Researcher: The target is hydroxymethylbilane synthase from Pentapetalae, possibly one domain of it, and the binder is a nanobody.

Target sequence: MNYGKLPSFINHEETRLAIACERAFLEKLNGSCRTPIAGYACKDKDGNCMFKGLVASPDGTRVLETSRKGSYDFEDMVSMGRDAGEKLLSRAGPGFFDS

Starting nanobody, with both chains numbered sequentially: QVQLQESGGGLVQPGGSLRLSCAASGSDDPILLMGWYRQVPGKERELVATITLYGLPNFADSARGRFTISRGNAKNTVYLQMNNLKPEDTAVYYCWSLSSEHTSRGTWGQGTQVTVSS

In silico complex, binder last:
Amino acid sequence: MNYGKLPSFINHEETRLAIACERAFLEKLNGSCRTPIAGYACKDKDGNCMFKGLVASPDGTRVLETSRKGSYDFEDMVSMGRDAGEKLLSRAGPGFFDS
Amino acid sequence: QVQLQESGGGLVQPGGSLRLSCAASGSDDPILLMGWYRQVPGKERELVATITLYGLPNFADSARGRFTISRGNAKNTVYLQMNNLKPEDTAVYYCWSLSSEHTSRGTWGQGTQVTVSS
């Protein structure tokens, strides 16, 4: 934690944007389902956003995942989260959430 | 490999409270999700609550309003505060986690018994 003021300020904004991306992902999957859901957005070495979205079956034994990469800004990251959520919902099918 | 160590289970009267703890070790990767399942003998395990790396909780209907979930400052510990306990909450409670690098299935703790009876 010795990065100085500018890195700390940037890290705060990075976290806010990461949470926005993850919330967008969760909103697509978190309708009436009660299943483990996690999103993880981070900045890569080139300054881009890397996002990993995961959903597990209710019994915790099966996991679906998808990844996205895009610009590290609010609009692209919210779109990225939504798109990842829609993808996993489509892949899950009707039986995934009933176990 | 992530290893999970649970504690805090026990015997409590209806209406009482317990706090479960789970510590994760052996991981160099972020633990993206931590949470709790419970299992009554002869029934399947059921989700109780989860919490994401950034602190977003999710609860099963049976737990909502009575339980809270939190992660410790280092993000490798999860706590389940269980209030207004009912006999129906009697079960073995298992810590569960999902790391960023082992995404095909989660990791399970050994379980801790919670018994709610008068």
């Amino acid at each position: 934690m010795n990065y100085g003021k500018l890195p700390s300020f940037i890290n705060h904004e990075e976290t806010r944007l990461a949470i926005a991306c993850e919330r967008a992902f969760l909103e697509k999957l978190n309708g009436s389902c009660r299943t483990p859901i996690a999103g993880y957005a981070c900045k890569d070495k080139d300054g881009n956003c890397m996002f990993k979205g995961l959903v597990a079956s209710p019994d915790g034994t099966r996991v679906l995942e998808t990844s996205r990469k895009g610009s590290y800004d609010f609009e692209d990251m919210v779109s990225m989260g939504r798109d990842a959520g829609e993808k996993l919902l489509s892949r899950a099918g009707p039986g995934f959430f009933d176990s | 490999q992530v290893q999970l160590q649970e504690s805090g289970g026990g015997l409590v009267q209806p209406g009482g409270s317990l706090r479960l703890s789970c510590a994760a070790s052996g991981s160099d990767d972020p633990i993206l999700l931590m949470g709790w399942y419970r299992q009554v003998p002869g029934k399947e395990r059921e989700l109780v609550a989860t919490i994401t790396l950034y602190g977003l909780p999710n609860f099963a209907d049976s737990a909502r309003g009575r339980f809270t979930i939190s992660r410790g400052n280092a993000k490798n510990t999860v706590y389940l505060q269980m209030n207004n306990l009912k006999p129906e909450d009697t079960a073995v409670y298992y810590c569960w986690s999902l790391s960023s690098e082992h995404t095909s299935r989660g990791t399970w703790g050994q379980g801790t018994q919670v018994t709610v009876s008068s």

All the structures and binding outcomes discussed here are computed predictions, not measurements.

Researcher: The first candidate makes two edits to the starting design: L to Y at position 33, in CDR1, and S to T at position 104, in CDR3. What happens?

Modeller: The modelled interaction gets much weaker, so the starting design remains the running best. Binder L33 originally sits against target P36, I37 and A38, while binder S104 only grazes T61, R62 and V63. With both edits in place, the model no longer settles on a reliable placement, so no new contacts can be read. Tyrosine is bulkier and more polar than leucine, which may suit this nonpolar patch poorly, but the paired edit leaves that unproven.

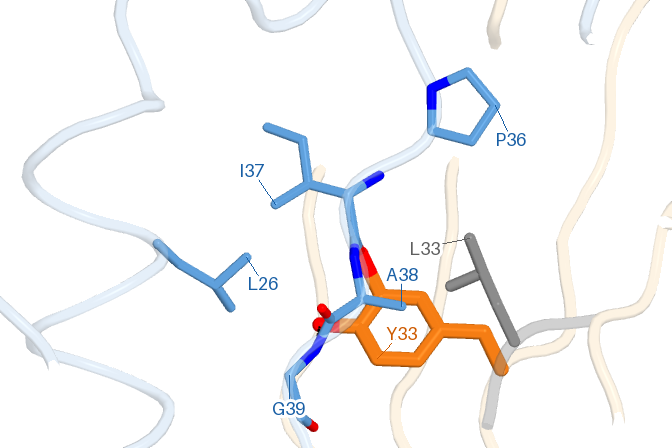
Close-up of L33Y, with the old side chain in gray, the new one in orange and target residues, including P36, I37 and A38, in blue. In every panel, a dashed line is a polar contact in that particular model; a bond that most other predictions lack is treated as absent in the text.

Researcher: The next candidate also starts from the original design. It has L to P at position 33 and Y to N at position 54, in CDR2.

Modeller: Again the modelled interaction is much weaker, and the edits are dropped. Before them, L33 covers P36, I37 and A38, and binder Y54 lies against target T15, A18, I19 and E22. Afterwards the predicted placement is too uncertain to interpret. Both edits replace a large side chain with a smaller one, so lost coverage is a plausible cause, though the two can't be separated.

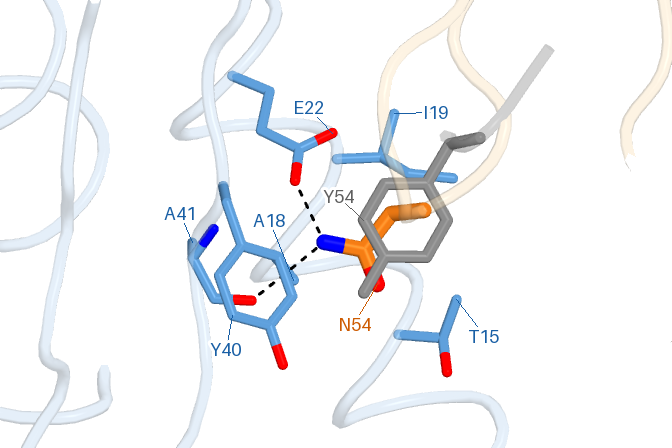
Close-up of Y54N, with target residues T15, A18, I19 and E22.

Researcher: What about L to A at position 33, together with E to P at position 101, in CDR3?

Modeller: That weakens the modelled interaction, and the starting design stays in front. A33 makes only slight contact with target I37 and A38 and no longer covers P36. Position 101 has no steady target contact before or after. Elsewhere, binder Y37 gains contact with P36, and the N58 side chain hydrogen-bonds to the backbone of C33 and T35. Those gains don't make up the difference; alanine's small size probably leaves the patch underfilled.

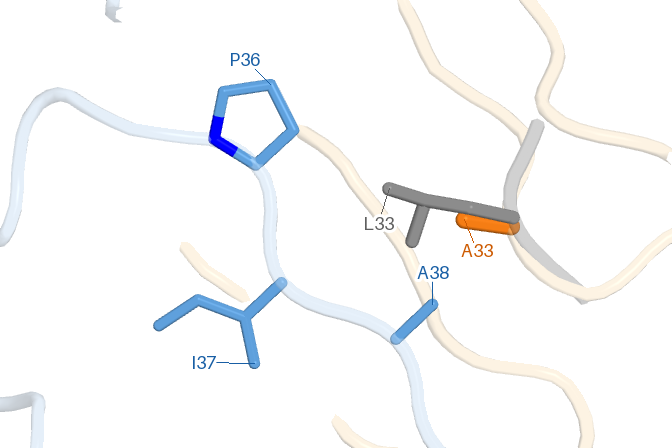
Close-up of L33A, with target residues P36, I37 and A38.

Researcher: Now two CDR2 edits on the starting design: T to M at position 50 and Y to E at position 54.

Modeller: The prediction is a weaker interaction, so neither edit is kept. M50 still contacts target P36, as T50 does. At position 54, the tyrosine's contacts with T15, A18, I19 and E22 give way to a glutamate close to E22. Two negative charges near each other probably count against the pairing. Binder L47 also loses T35, and L56 loses R23.

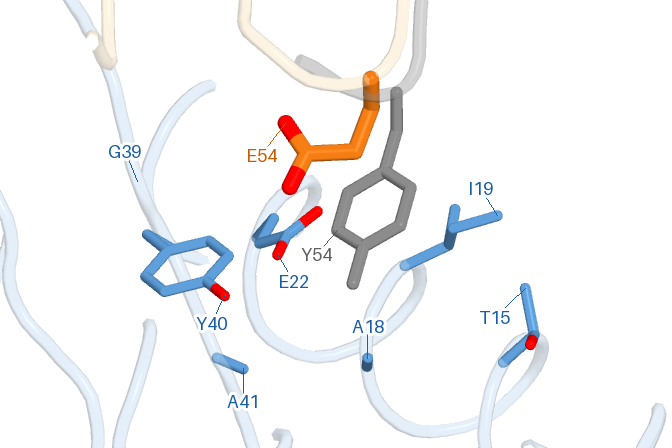
Close-up of Y54E, with target residues T15, A18, I19 and E22.

Researcher: Another acid at that position, then: Y to D at position 54, with L to P at position 56, also in CDR2.

Modeller: The modelled interaction gets much weaker, and the running best is unchanged. D54 also ends up near target E22 with the same charge. L56, which contacts R23 and L26 in the starting design, becomes a proline with no steady target contact. T52 gains A38, while L47 loses T35. Charge repulsion and lost nonpolar contact could both contribute, but their shares can't be told apart.

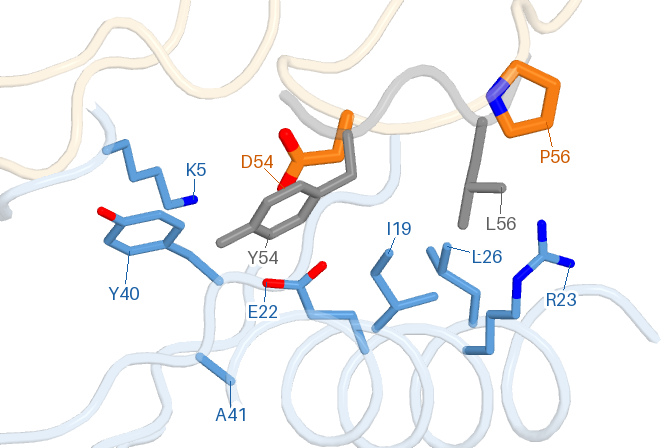
Close-up of Y54D and L56P, with target residues I19, E22, R23 and L26.

Researcher: The following candidate takes Y to R at position 54 and H to K at position 102, in CDR3, still on the starting design.

Modeller: Here the modelled interaction gets stronger, and this candidate becomes the running best. R54 keeps contact with target I19 and E22, forms a salt bridge with E22, and its side chain hydrogen-bonds to the backbone of A41. H102 has no steady contact, whereas K102 lightly touches E65. L32 gains K52, though Y37 loses P58, T50 loses its firm contact with P36, and L56 loses R23. The likeliest reason is opposite charges meeting at E22, but K102 may contribute too.

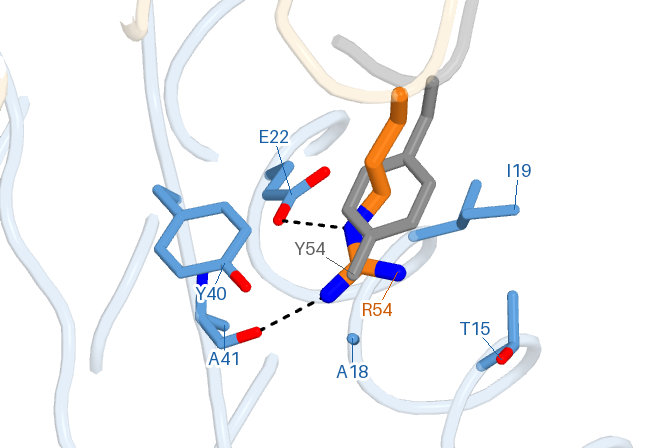
Close-up of Y54R, with target residues I19, E22 and A41.

Researcher: On that new running best, consider L to F at position 33 and G to N at position 106, in CDR3.

Modeller: The prediction falls sharply to a much weaker interaction, so both edits are discarded. Yet F33 touches the same target residues as L33: P36, I37 and A38. G106 only brushes V63, while N106 contacts it more fully and its side chain hydrogen-bonds to the backbone of G60. The one listed loss is the hydrogen bond from the S100 backbone to K52. That seems too little to explain so large a drop.

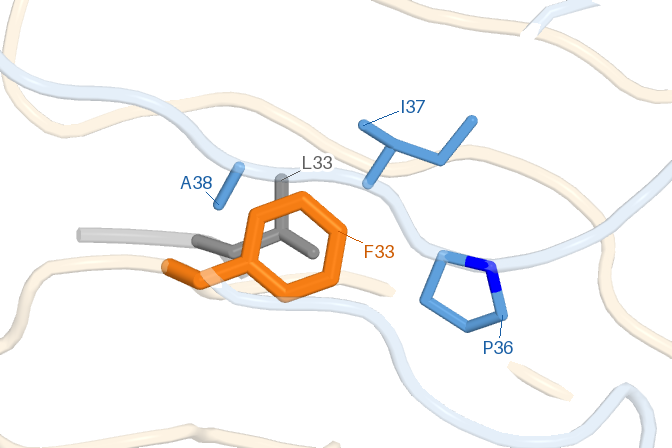
Close-up of L33F, with target residues P36, I37 and A38.

Researcher: Next, L to Y at position 53 and R to M at position 54, both in CDR2.

Modeller: This pair weakens the modelled interaction, and R54 stays. Y53 contacts target Y40, just as L53 does, and binder P30 gains contact with Y40 as well. M54 lies against T15 and I19 but has neither the salt bridge with E22 nor the hydrogen bond to the A41 backbone. Losing a positive charge beside E22 is a reasonable explanation, though the edit at position 53 could also matter.

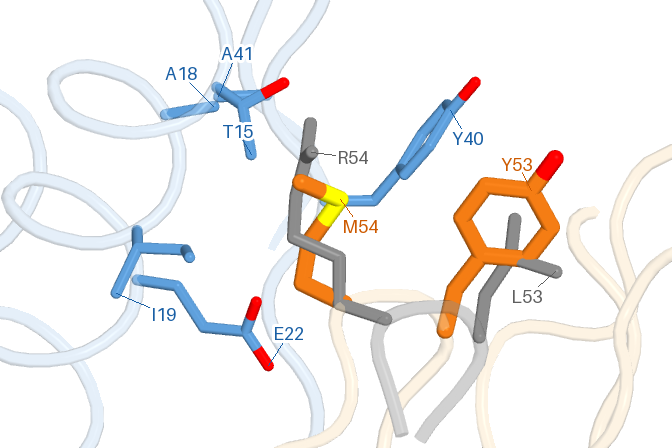
Close-up of R54M and L53Y, with target residues T15, I19, E22, Y40 and A41.

Researcher: How does the running best respond to T to S at position 50 and S to V at position 100, in CDR3?

Modeller: The modelled interaction is essentially unchanged, so the running best isn't replaced. S50 rests on target P36, which T50 only grazes. V100 contacts Y3 and K52 and keeps the backbone hydrogen bond to K52 that S100 makes. Y37 gains G60, and the N58 side chain hydrogen-bonds to the backbone of C33 and T35. The contacts don't show why these additions bring no predicted gain.

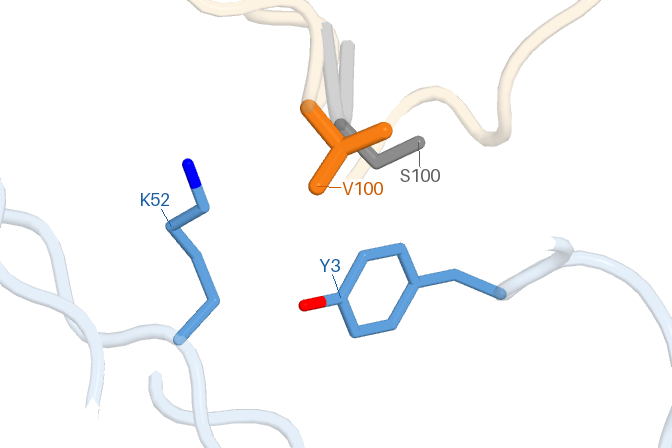
Close-up of S100V, with target residues Y3 and K52.

Researcher: Then T to V at position 50 with R to V at position 54.

Modeller: Much weaker, according to the model, and the edits aren't carried forward. V50 gains firmer contact with target P36. V54 touches only E22, without the salt bridge, the contact with I19 or the hydrogen bond to the A41 backbone. Valine is short and uncharged, so it probably can't replace what arginine does beside E22, although the pair was judged together.

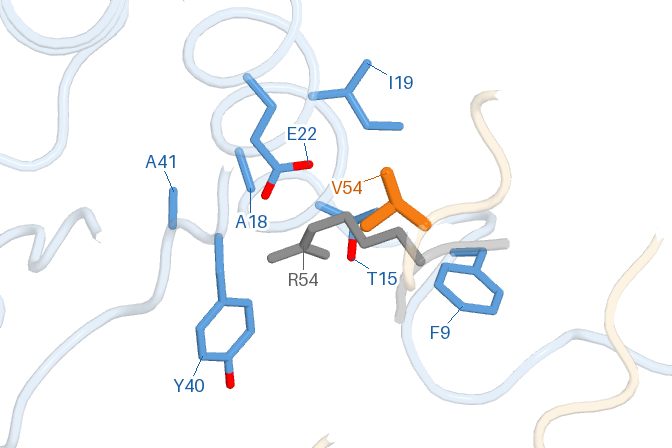
Close-up of R54V, with target residues I19, E22 and A41.

Researcher: This candidate returns to L to Y at position 33, now on the running best and joined by S to G at position 100.

Modeller: The modelled interaction gets much weaker, and the running best holds. L33 had covered target P36, I37 and A38, and the S100 backbone had hydrogen-bonded to K52. With the edits, the model again can't place the binder with any certainty. Tyrosine's extra size and polarity at position 33 remain a possible cause, but G100 could contribute.

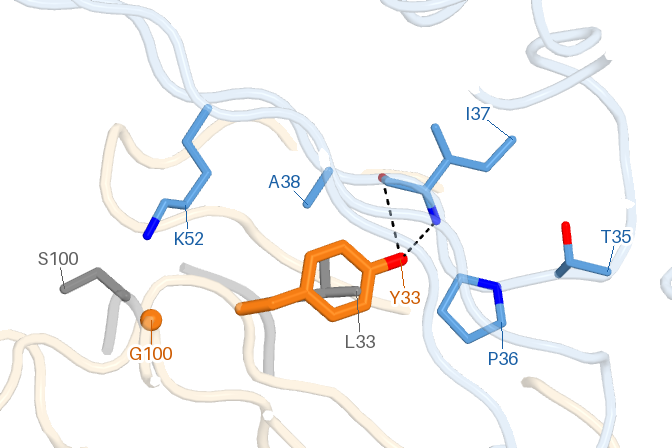
Close-up of L33Y and S100G, with target residues P36, I37, A38 and K52.

Researcher: And N to I at position 58, in CDR2, with S to I at position 100?

Modeller: There is no real change in the predicted interaction, so neither edit is adopted. N58 merely touches target T35; I58 contacts I37 instead. I100 reaches Y40 and K52 and retains the backbone hydrogen bond to K52. T50 gains P36, while L32 exchanges K52 for A38. The extra nonpolar contact doesn't translate into a predicted improvement, and the contacts don't say why.

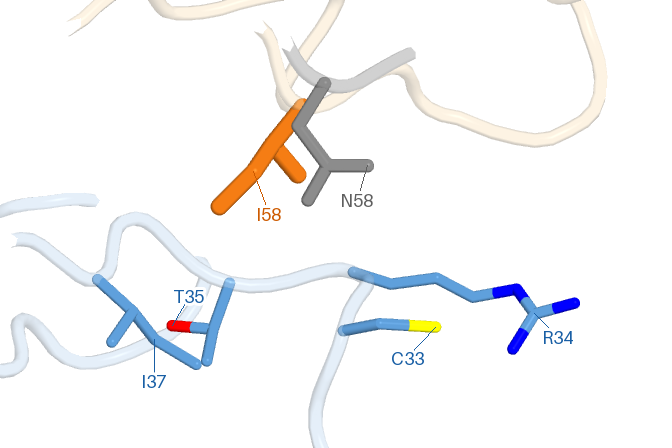
Close-up of N58I, with target residues T35 and I37.

Researcher: Two CDR3 edits come next: S to L at position 100 and G to I at position 106.

Modeller: The modelled interaction gets stronger, making this the new running best. L100 contacts target K52, though the backbone hydrogen bond there is gone. I106 sits against T61 and V63, where G106 only brushed V63. Y37 gains P36, P58 and G60, while L32 loses K52. Isoleucine gives glycine's position a nonpolar side chain to set against V63, a likely benefit, but L100 may share the credit.

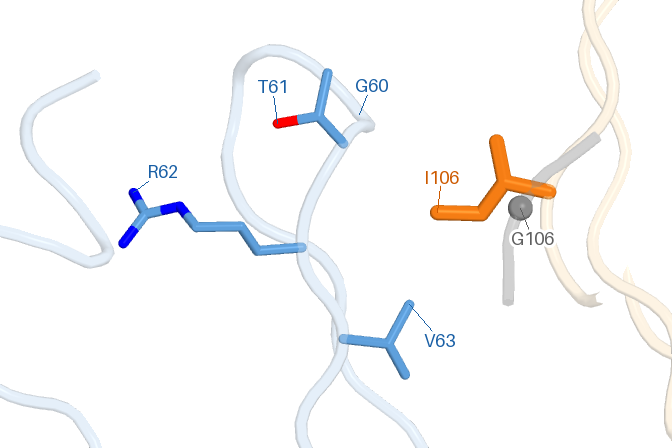
Close-up of G106I, with target residues T61 and V63.

Researcher: Does F to W at position 59, in CDR2, with I to L at position 106 alter that?

Modeller: It does: the modelled interaction becomes weaker, and I106 stays. W59 makes the same slight contact with target C33 as F59, and L106 still covers T61 and V63. The contacts look alike before and after, so they don't explain the loss.

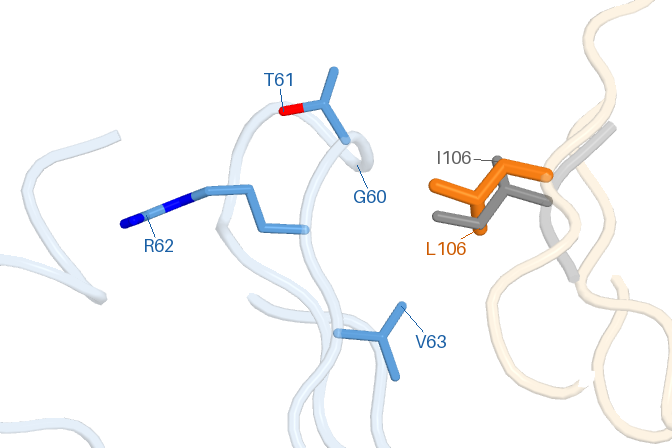
Close-up of I106L, with target residues T61 and V63.

Researcher: Now W to T at position 96 and I to M at position 106, both in CDR3.

Modeller: The predicted strength stays about level, and the running best is kept. W96 contacts target P36, A56 and G60, and its side chain hydrogen-bonds to the G60 backbone; T96 has no steady contact. M106 moves onto P36, A56 and G60 and forms a backbone-to-backbone hydrogen bond with G60. L98 gains V63, T103 gains L54, and the L100 backbone hydrogen-bonds to K52. Against that, L33 loses I37, and Y37 loses D59 and its hydrogen bond to G60. M106 appears to compensate for the missing tryptophan.

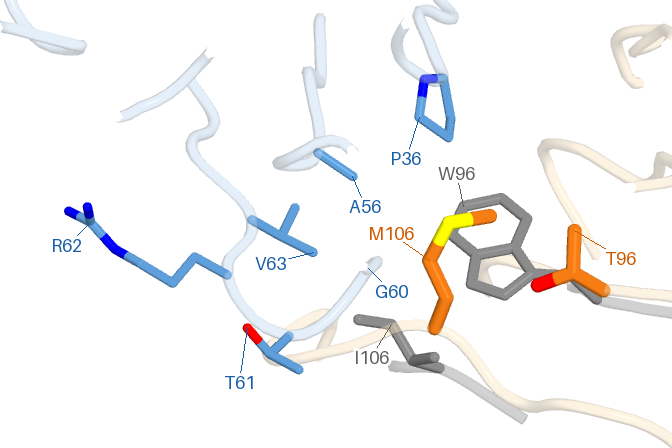
Close-up of I106M and W96T, with target residues P36, A56, G60, T61 and V63.

Researcher: Next come P to R at position 57, in CDR2, and L to Y at position 100.

Modeller: This gives a stronger modelled interaction and a new running best. P57 only grazes target L26, and R57 has no steady contact. Y100 touches both Y40 and K52, whereas L100 touches K52 alone. L98 gains V63, although R105 lies near the like-charged K52. Tyrosine's larger aromatic side chain probably helps by reaching Y40, but an effect from R57 can't be excluded.

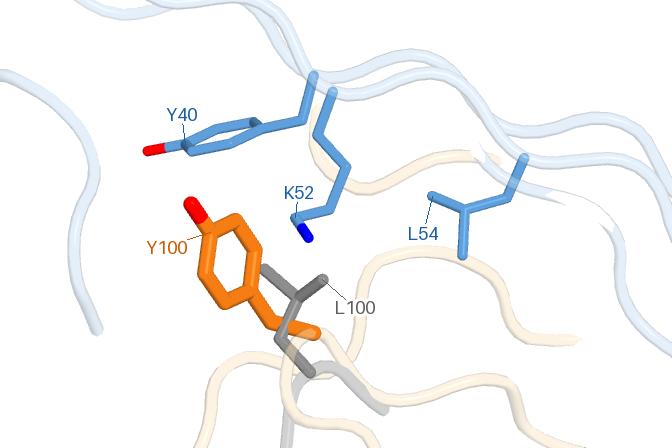
Close-up of L100Y, with target residues Y40 and K52.

Researcher: With every candidate covered, which design is best overall?

Modeller: The one just described. It carries R54, R57, Y100, K102 and I106, and its modelled interaction is much stronger than the starting design's, with a confidently predicted interface.

Final sequence: QVQLQESGGGLVQPGGSLRLSCAASGSDDPILLMGWYRQVPGKERELVATITLRGLRNFADSARGRFTISRGNAKNTVYLQMNNLKPEDTAVYYCWSLSYEKTSRITWGQGTQVTVSS

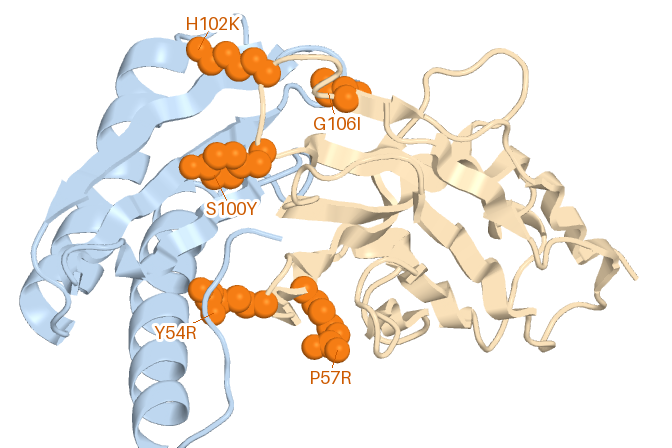
The whole final complex, with the target in pale blue, the binder in pale orange and the side chains that differ from the start as orange spheres.

Researcher: So what does this target want from a binder?

Modeller: The predictions favor a nonpolar side chain of leucine's size at position 33, against target P36, I37 and A38. Alanine, proline, phenylalanine and tyrosine all accompany losses there, though always beside a second edit.

Position 54 favors a long, positively charged side chain that can pair with E22. Tyrosine serves in the starting design, but acids are best avoided, and asparagine, methionine and valine also come with weaker predictions.

At position 100, the predictions lean toward a large side chain, ideally aromatic, over Y40 and K52. Valine and isoleucine add contact without a gain, so contact alone isn't enough. At position 106, isoleucine beside T61 and V63 does best; leucine looks worse despite similar contacts, and methionine holds level only alongside the loss of W96.

Around these, L47 and W96 cover P36, L98 covers L54 and V63, and Y37 holds the P58 to G60 loop; keeping them is the cautious choice. Because every candidate pairs two edits, these are leanings to test one edit at a time, not settled rules.